# Editing a minibinder against a PaaI family thioesterase

An asparagine sits near the end of a strand on the target, a PaaI family thioesterase from an Alphaproteobacteria bacterium. The site around it combines largely nonpolar strand residues with a glutamate and a short, arginine-bearing loop.

Target sequence: MHLLAGVPVMSSSADRTFGVVDAATLTSMAGVDFLRGWIEGRYPAAPIGKFMNGGLVEAEIGRVVFEGTPGPDHYNPIGSIHGGYAATLLDSCMGCAVHSVLKAGQAYTTLEIKVNYTRGMTHKTGLVRAEGKVINAGARVGLAEGRLTDAQGRLLAWGSTTCMIFTP

Starting binder, 78 residues: SDDFEPGDTPAQKMAKRIVRMMIDTLRANANGEAGEEALDPLDLRALMPALKRYLASGAGVTPKMRPEAEAVLAQLEQ

The two are predicted to dock like this:
């Protein structure tokens, strides 16, 4: 793993298996430790990430980043990237931001997400980044916001989520 | 859970579980019984509208839950 220090990080989607991680594994550790392990390839990538041509690339307590590259298969029928592409990346980064503050034994579920679209995308948009940040996380409720930007830092969409935190 | 019925799908059970968790959390907070799990004002402002939306849609809301949810929302709104 010396190649990670001081060199570009290898794309996780190119070398990953895809699958669902069981609940015992998800709750066995602090959320940030799981997410870091996920980035490092210790767990299967989420199956939806394969379709989205992207995945989780950064994780720290209270903040995570997903990347994606929208392409022609993500188009709506009228010639732009489907709004669901942005919504999926924002849901992912905001939910994982809440996940990153969980203690071992805790789980979360999304109650609602709101997305505001500010700029359309096409297959020429290139790499996009979805950054999720916790606004507030108490014992029972996690609130997070997200921003989706292109490579020039232009805002494409933003949103918020309300999650319930519980002990299964 | 007392809220589950024979024939509930996994999705129906999850929705009922979510609604029950929201009701119980809000009720404990309204009654001063939450202790370390007390909601701060931002959490209350997020959770109360979420419960209202579940009530409006009916998702996960049993006939028993509806009056419970309405009572706790009324208590918290004064």
């Amino acid at each position: 793993m010396h190649l990670l220090a001081g060199v570009p990080v290898m794309s996780s989607s190119a070398d990953r298996t895809f699958g669902v991680v069981d609940a015992a594994t998800l709750t066995s550790m602090a959320g940030v430790d799981f997410l870091r392990g996920w980035i490092e390839g210790r767990y299967p990538a989420a199956p939806i990430g394969k379709f989205m041509n992207g995945g989780l690339v950064e994780a720290e307590i209270g903040r995570v980043v997903f990347e994606g590259t929208p392409g022609p298969d993500h188009y709506n029928p009228i010639g732009s990237i489907h709004g669901g592409y942005a919504a999926t990346l924002l849901d992912s980064c905001m939910g994982c931001a809440v996940h990153s503050v969980l203690k071992a034994g805790q789980a979360y579920t999304t109650l609602e997400i709101k997305v505001n679209y500010t700029r359309g995308m096409t297959h020429k948009t290139g790499l996009v980044r979805a950054e999720g940040k916790v606004i507030n996380a108490g014992a029972r409720v996690g609130l997070a916001e997200g921003r989706l930007t292109d490579a020039q830092g232009r805002l494409l969409a933003w949103g918020s989520t309300t999650c319930m935190i519980f002990t299964p | 859970s007392d809220d589950f019925e024979p024939g509930d799908t996994p999705a129906q059970k999850m929705a009922k579980r979510i609604v029950r968790m929201m009701i119980d959390t809000l009720r404990a907070n309204a009654n001063g019984e939450a202790g370390e799990e007390a909601l701060d004002p931002l959490d209350l402002r997020a959770l109360m509208p979420a419960l209202k939306r579940y009530l409006a849609s009916g998702a996960g809301v049993t006939p028993k839950m509806r009056p419970e949810a309405e009572a706790v929302l009324a208590q918290l709104e004064q």

All structures and outcomes here reflect a prediction model's view of the interface, and none comes from a lab measurement. Each variant is made from, and compared with, the best design so far, called the template.

## 1. What does D43Q do in the binder's second helix?

The starting design has no reliable placement on the target, so D43 has no contacts to report. The variant ranks far better and becomes the template. Q43 hydrogen-bonds to target N136 and rests against both it and V141. Glutamine is longer than aspartate, uncharged, and able to donate as well as accept hydrogen bonds, which probably suits an amide beside a nonpolar surface.

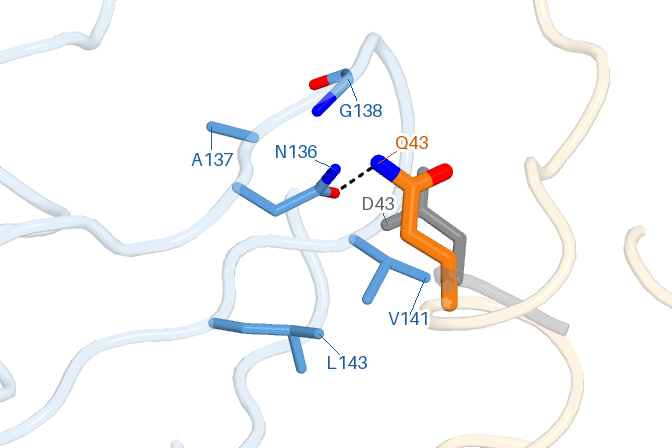
D43Q near target N136, V141 and L143, with the old side chain gray, the new one orange and target residues blue. These views use one predicted model apiece and draw its polar contacts as dashes; a bond that most other predictions lack is treated as absent in the text.

## 2. How does M21Y/A46H fare?

Binder M21, in helix 1, lies against target M164 and F166, while A46, in helix 2, touches L143. The pair ranks worse and is dropped. Y21 adds target R140 to its contacts and H46 adds T162, but binder L39 loses target V141. The bulkier rings may shift the binder, though either edit could be responsible.

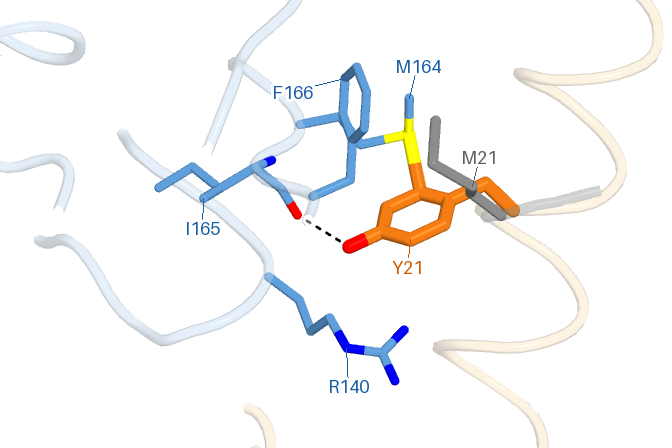
M21Y beside target R140, M164, I165 and F166.

## 3. What happens with R53A?

Binder R53, in helix 2, leans on target E112 and forms a salt bridge with it. The ranking hardly moves, and the template stays. A53 makes no lasting contact, so the charge pair appears dispensable, perhaps because water competes for both partners.

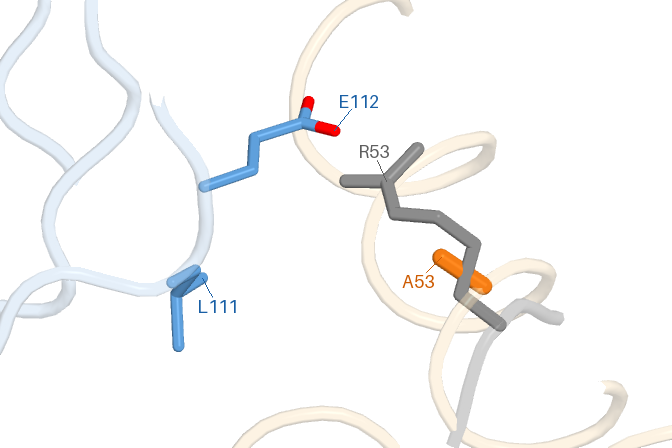
R53A beside target L111 and E112.

## 4. Where does D40K/A46L lead?

D40, in the binder loop before helix 2, hydrogen-bonds to target N136, and binder A46 meets L143. This variant ranks far worse and is discarded. It has no dependable pose. Lysine cannot accept a hydrogen bond as aspartate does, and leucine may crowd L143; either could explain the fall.

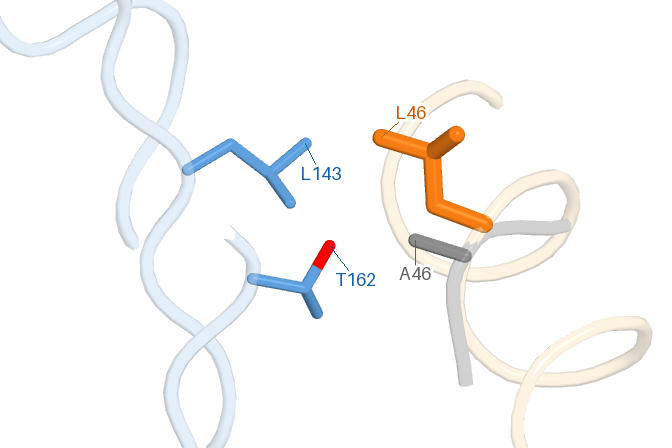
A46L beside target L143 and T162.

## 5. What comes of R17I/Q43R?

Binder R17, in helix 1, touches target F166, and Q43 holds N136 and V141. Ranking far worse, the variant is set aside. The model cannot place it with confidence. Arginine puts a long, charged group where a neutral amide fitted, a plausible cause, although the edit at 17 may contribute.

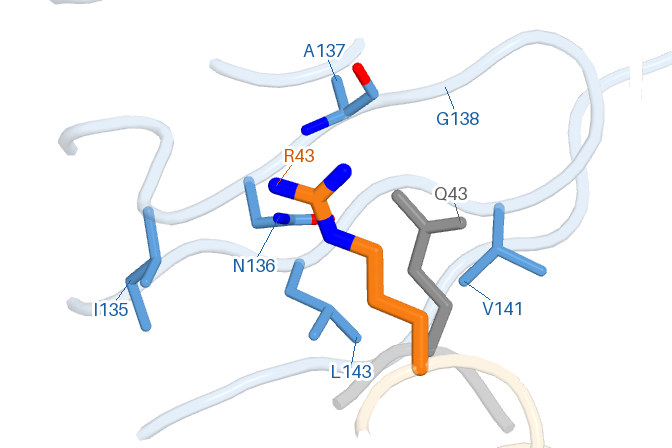
Q43R, laid onto the template's pose, near target N136, V141 and L143.

## 6. How does the interface respond to L39A/L42F?

The binder's loop residue L39 covers target V141, and L42, in helix 2, contacts N136 and L143. The result ranks far worse, so both leucines stay. No convincing pose remains. Alanine may leave V141 uncovered, or phenylalanine may be too bulky for its place.

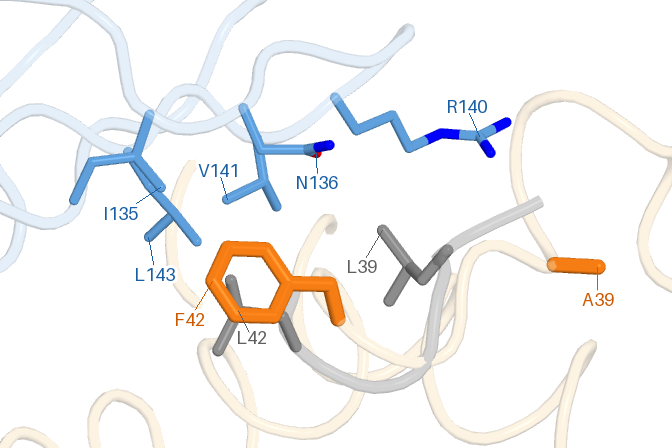
L42F and L39A near target N136, V141 and L143.

## 7. What about E37R/Q43M?

Binder E37, in the loop, lies along target A139 and R140, while Q43 hydrogen-bonds to N136. This pair ranks far worse and is not kept. Its placement is uncertain. Methionine has roughly glutamine's reach but lacks the amide, and R37 would bring a positive charge toward target R140. Both are likely liabilities.

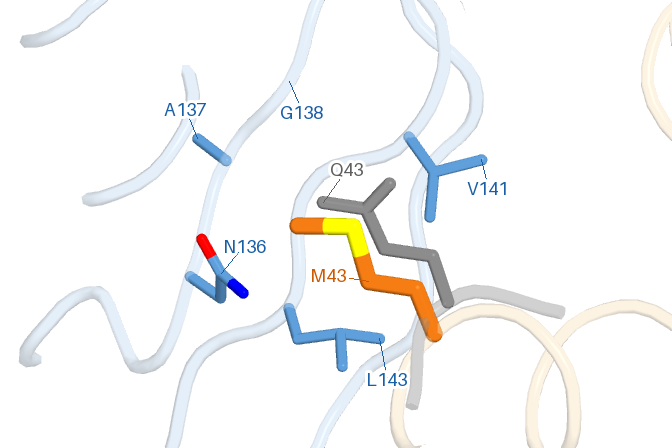
Q43M near target N136, V141 and L143.

## 8. What follows from L47V/R53L?

In binder helix 2, L47 only grazes target L111, V141 and M164, and R53 pairs with E112. The variant ranks worse, leaving the template in place. V47 touches only V141, and L53 has no stable partner. Since R53A made little difference, suspicion falls on valine, which is shorter and less suited to helices, though leucine at 53 is not tested alone.

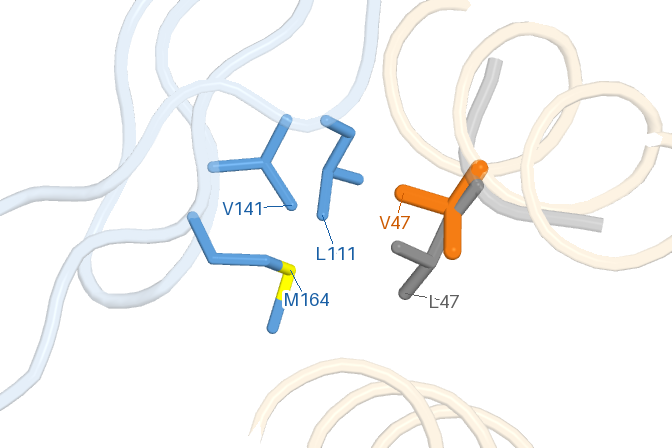
L47V among target L111, V141 and M164.

## 9. How does L42E/A50V compare?

Both edits fall in binder helix 2, where L42 meets target N136 and L143 and A50 meets L111. Together they rank better and form the new template. E42 keeps the leucine's contacts and adds a hydrogen bond to N136. V50 spans target L111 and E112, while binder R53 no longer nestles against E112. The added bond, the fuller nonpolar fit, or both may account for the gain.

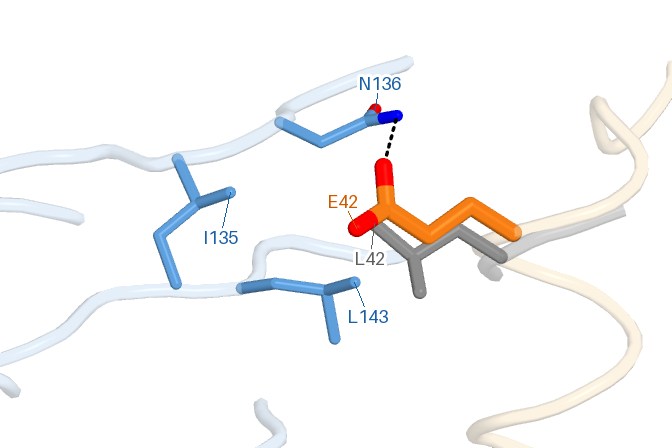
L42E beside target I135, N136 and L143.

## 10. What is the effect of A59V/P67V?

Neither binder A59, in a loop, nor P67, in helix 3, is in sustained contact with the target. The variant ranks about level and is not adopted. The valines also find no partner, which probably explains the tie. Elsewhere, binder I18 loses target T109 at no evident cost.

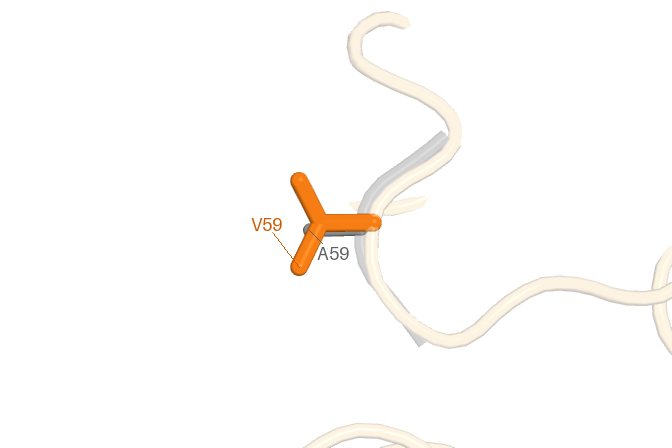
A59V, with no target residue close enough to draw.

## 11. What does M21Y/E42S bring?

In this template, binder M21 touches target F166, and E42 contacts L143 and hydrogen-bonds to N136. The edits rank worse and are left behind.

Y21 trades F166 for target R140, M164 and a hydrogen bond to the I165 backbone. S42 still bonds to N136 but no longer fits snugly against it or L143. Binder I18 moves from target T109 to L111, V50 gains T162, and L47 loses M164. Serine may be too short, or tyrosine may displace the helices, a reading that also fits variant 2.

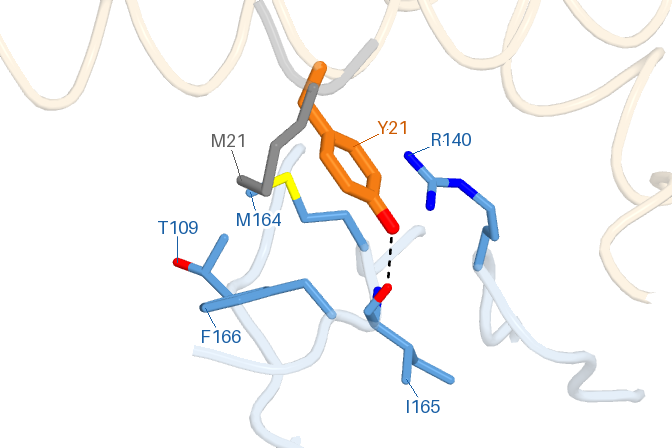
M21Y near target T109, R140, M164, I165 and F166.

## 12. What does A59V do alone?

The binder's A59 sits in a loop with no regular target partner. The ranking is essentially unchanged, and the template stands. V59 has no partner either, suggesting that this position matters little to the interface.

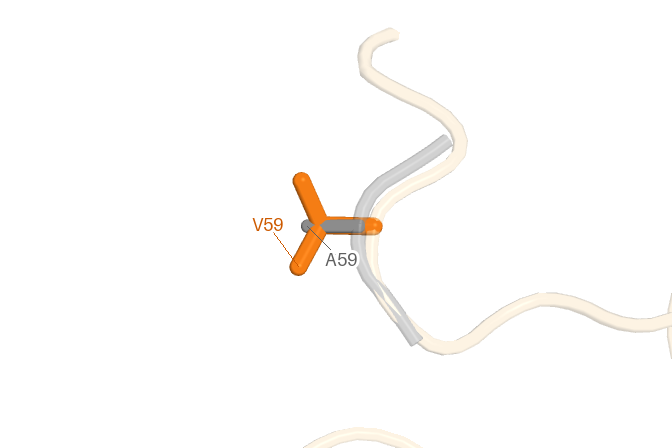
A59V, with no target residue within drawing range.

## 13. How does Y54Q/V72T turn out?

Binder Y54, in helix 2, just brushes target L111, and V72, in helix 3, has no persistent contact. This variant ranks better and takes over as the template. Neither Q54 nor T72 steadily touches the target, so the contacts do not explain the gain. An effect on the binder's own fold is possible.

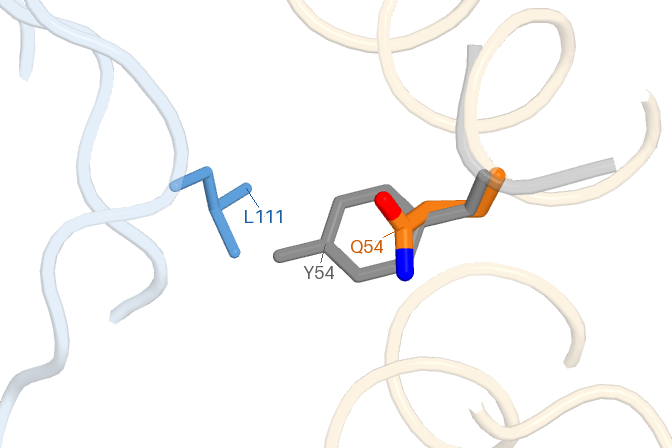
Y54Q near target L111.

## 14. What does P67V do alone?

P67, in binder helix 3, has no lasting contact with the target. The variant ranks much the same, so proline stays. V67 also remains off the interface. As in variant 10, binder I18 loses target T109, which suggests that this contact is minor.

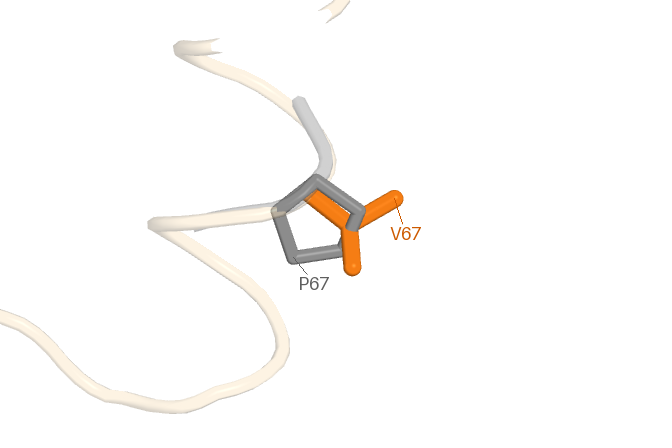
P67V, with no target residue near enough to show.

## 15. Does Q75R change anything?

Q75 is another residue of binder helix 3 without a target partner. The ranking holds steady, and the edit is not carried forward. R75 gains no contact, so its charge is probably too remote to matter.

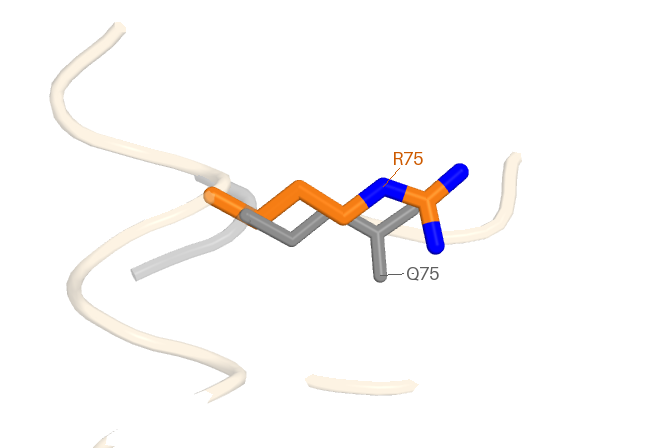
Q75R, with no target residue close enough to appear.

## 16. What results from E37T/A46Q?

Binder E37 touches target A139 and R140, now with a salt bridge to the arginine, and A46 sits against L143. The pair ranks worse and is dropped.

T37 still touches R140 but gives up the salt bridge and A139. Q46 keeps L143, which binder Q43 now reaches too, while E42 loses its hydrogen bond and close fit to target N136. The missing charge pair may be costly, or the larger residue at 46 may push its neighbors out of place.

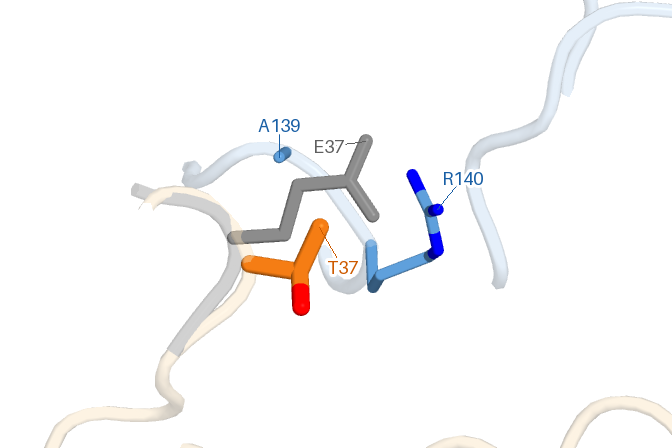
E37T beside target A139 and R140.

## 17. Where does Q43N/L47Y land?

Binder Q43 hydrogen-bonds to target N136 and touches V141, and L47 rests on M164. The variant ranks far worse, and the template is retained. No trustworthy pose emerges. Asparagine keeps the amide but is one carbon shorter and may not reach N136, while tyrosine may overfill the space at 47.

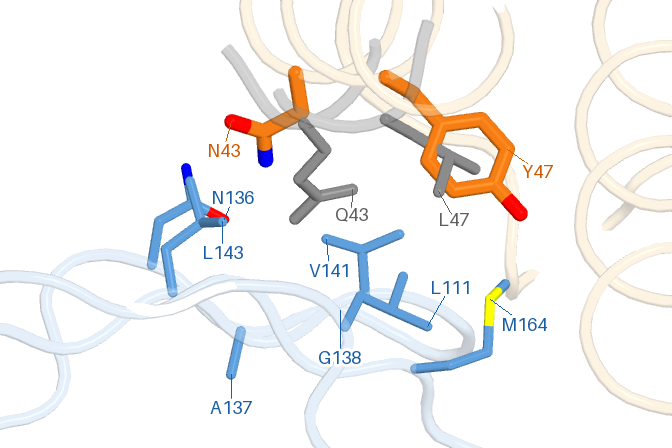
Q43N and L47Y, laid onto the template's pose, near target L111, N136, V141, L143 and M164.

## The final design

The best design is variant 13, carrying L42E/Q43 in its second helix and, in full, the edits L42E/D43Q/A50V/Y54Q/V72T. It ranks far better than the start, and its interface is predicted with confidence.

Final sequence: SDDFEPGDTPAQKMAKRIVRMMIDTLRANANGEAGEEALDPEQLRALMPVLKRQLASGAGVTPKMRPEAEATLAQLEQ

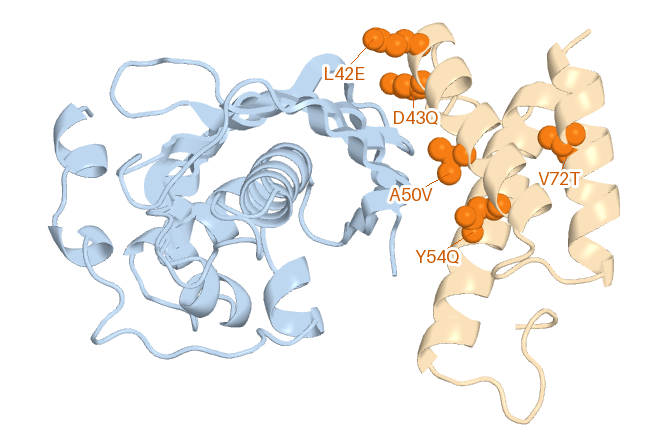
The final complex, with the target pale blue, the binder pale orange and side chains that differ from the start as orange spheres.

## What this target wants

The predictions favor hydrogen-bonding partners around target N136, supplied by binder D40, E42 and Q43. Glutamine at 43 has the clearest support, since it alone gives the starting design a pose. An acidic residue at binder 37 appears to suit target R140.

They also favor modestly sized nonpolar side chains over the target's strands: binder L39 on V141, A46 on L143, L47 on M164, V50 on L111 and M21 on F166. Binder M22 and T25 extend this cover to target L111 and M164. The salt bridge from binder 53 to target E112 looks optional, and the edits tried at 59, 67 and 75 change little.

The predictions disfavor replacing Q43, enlarging A46, positive charge at 37 or 40, tyrosine at 21, phenylalanine or serine at 42, and resizing L39 or L47. These warnings come from paired edits, so each remains an inference.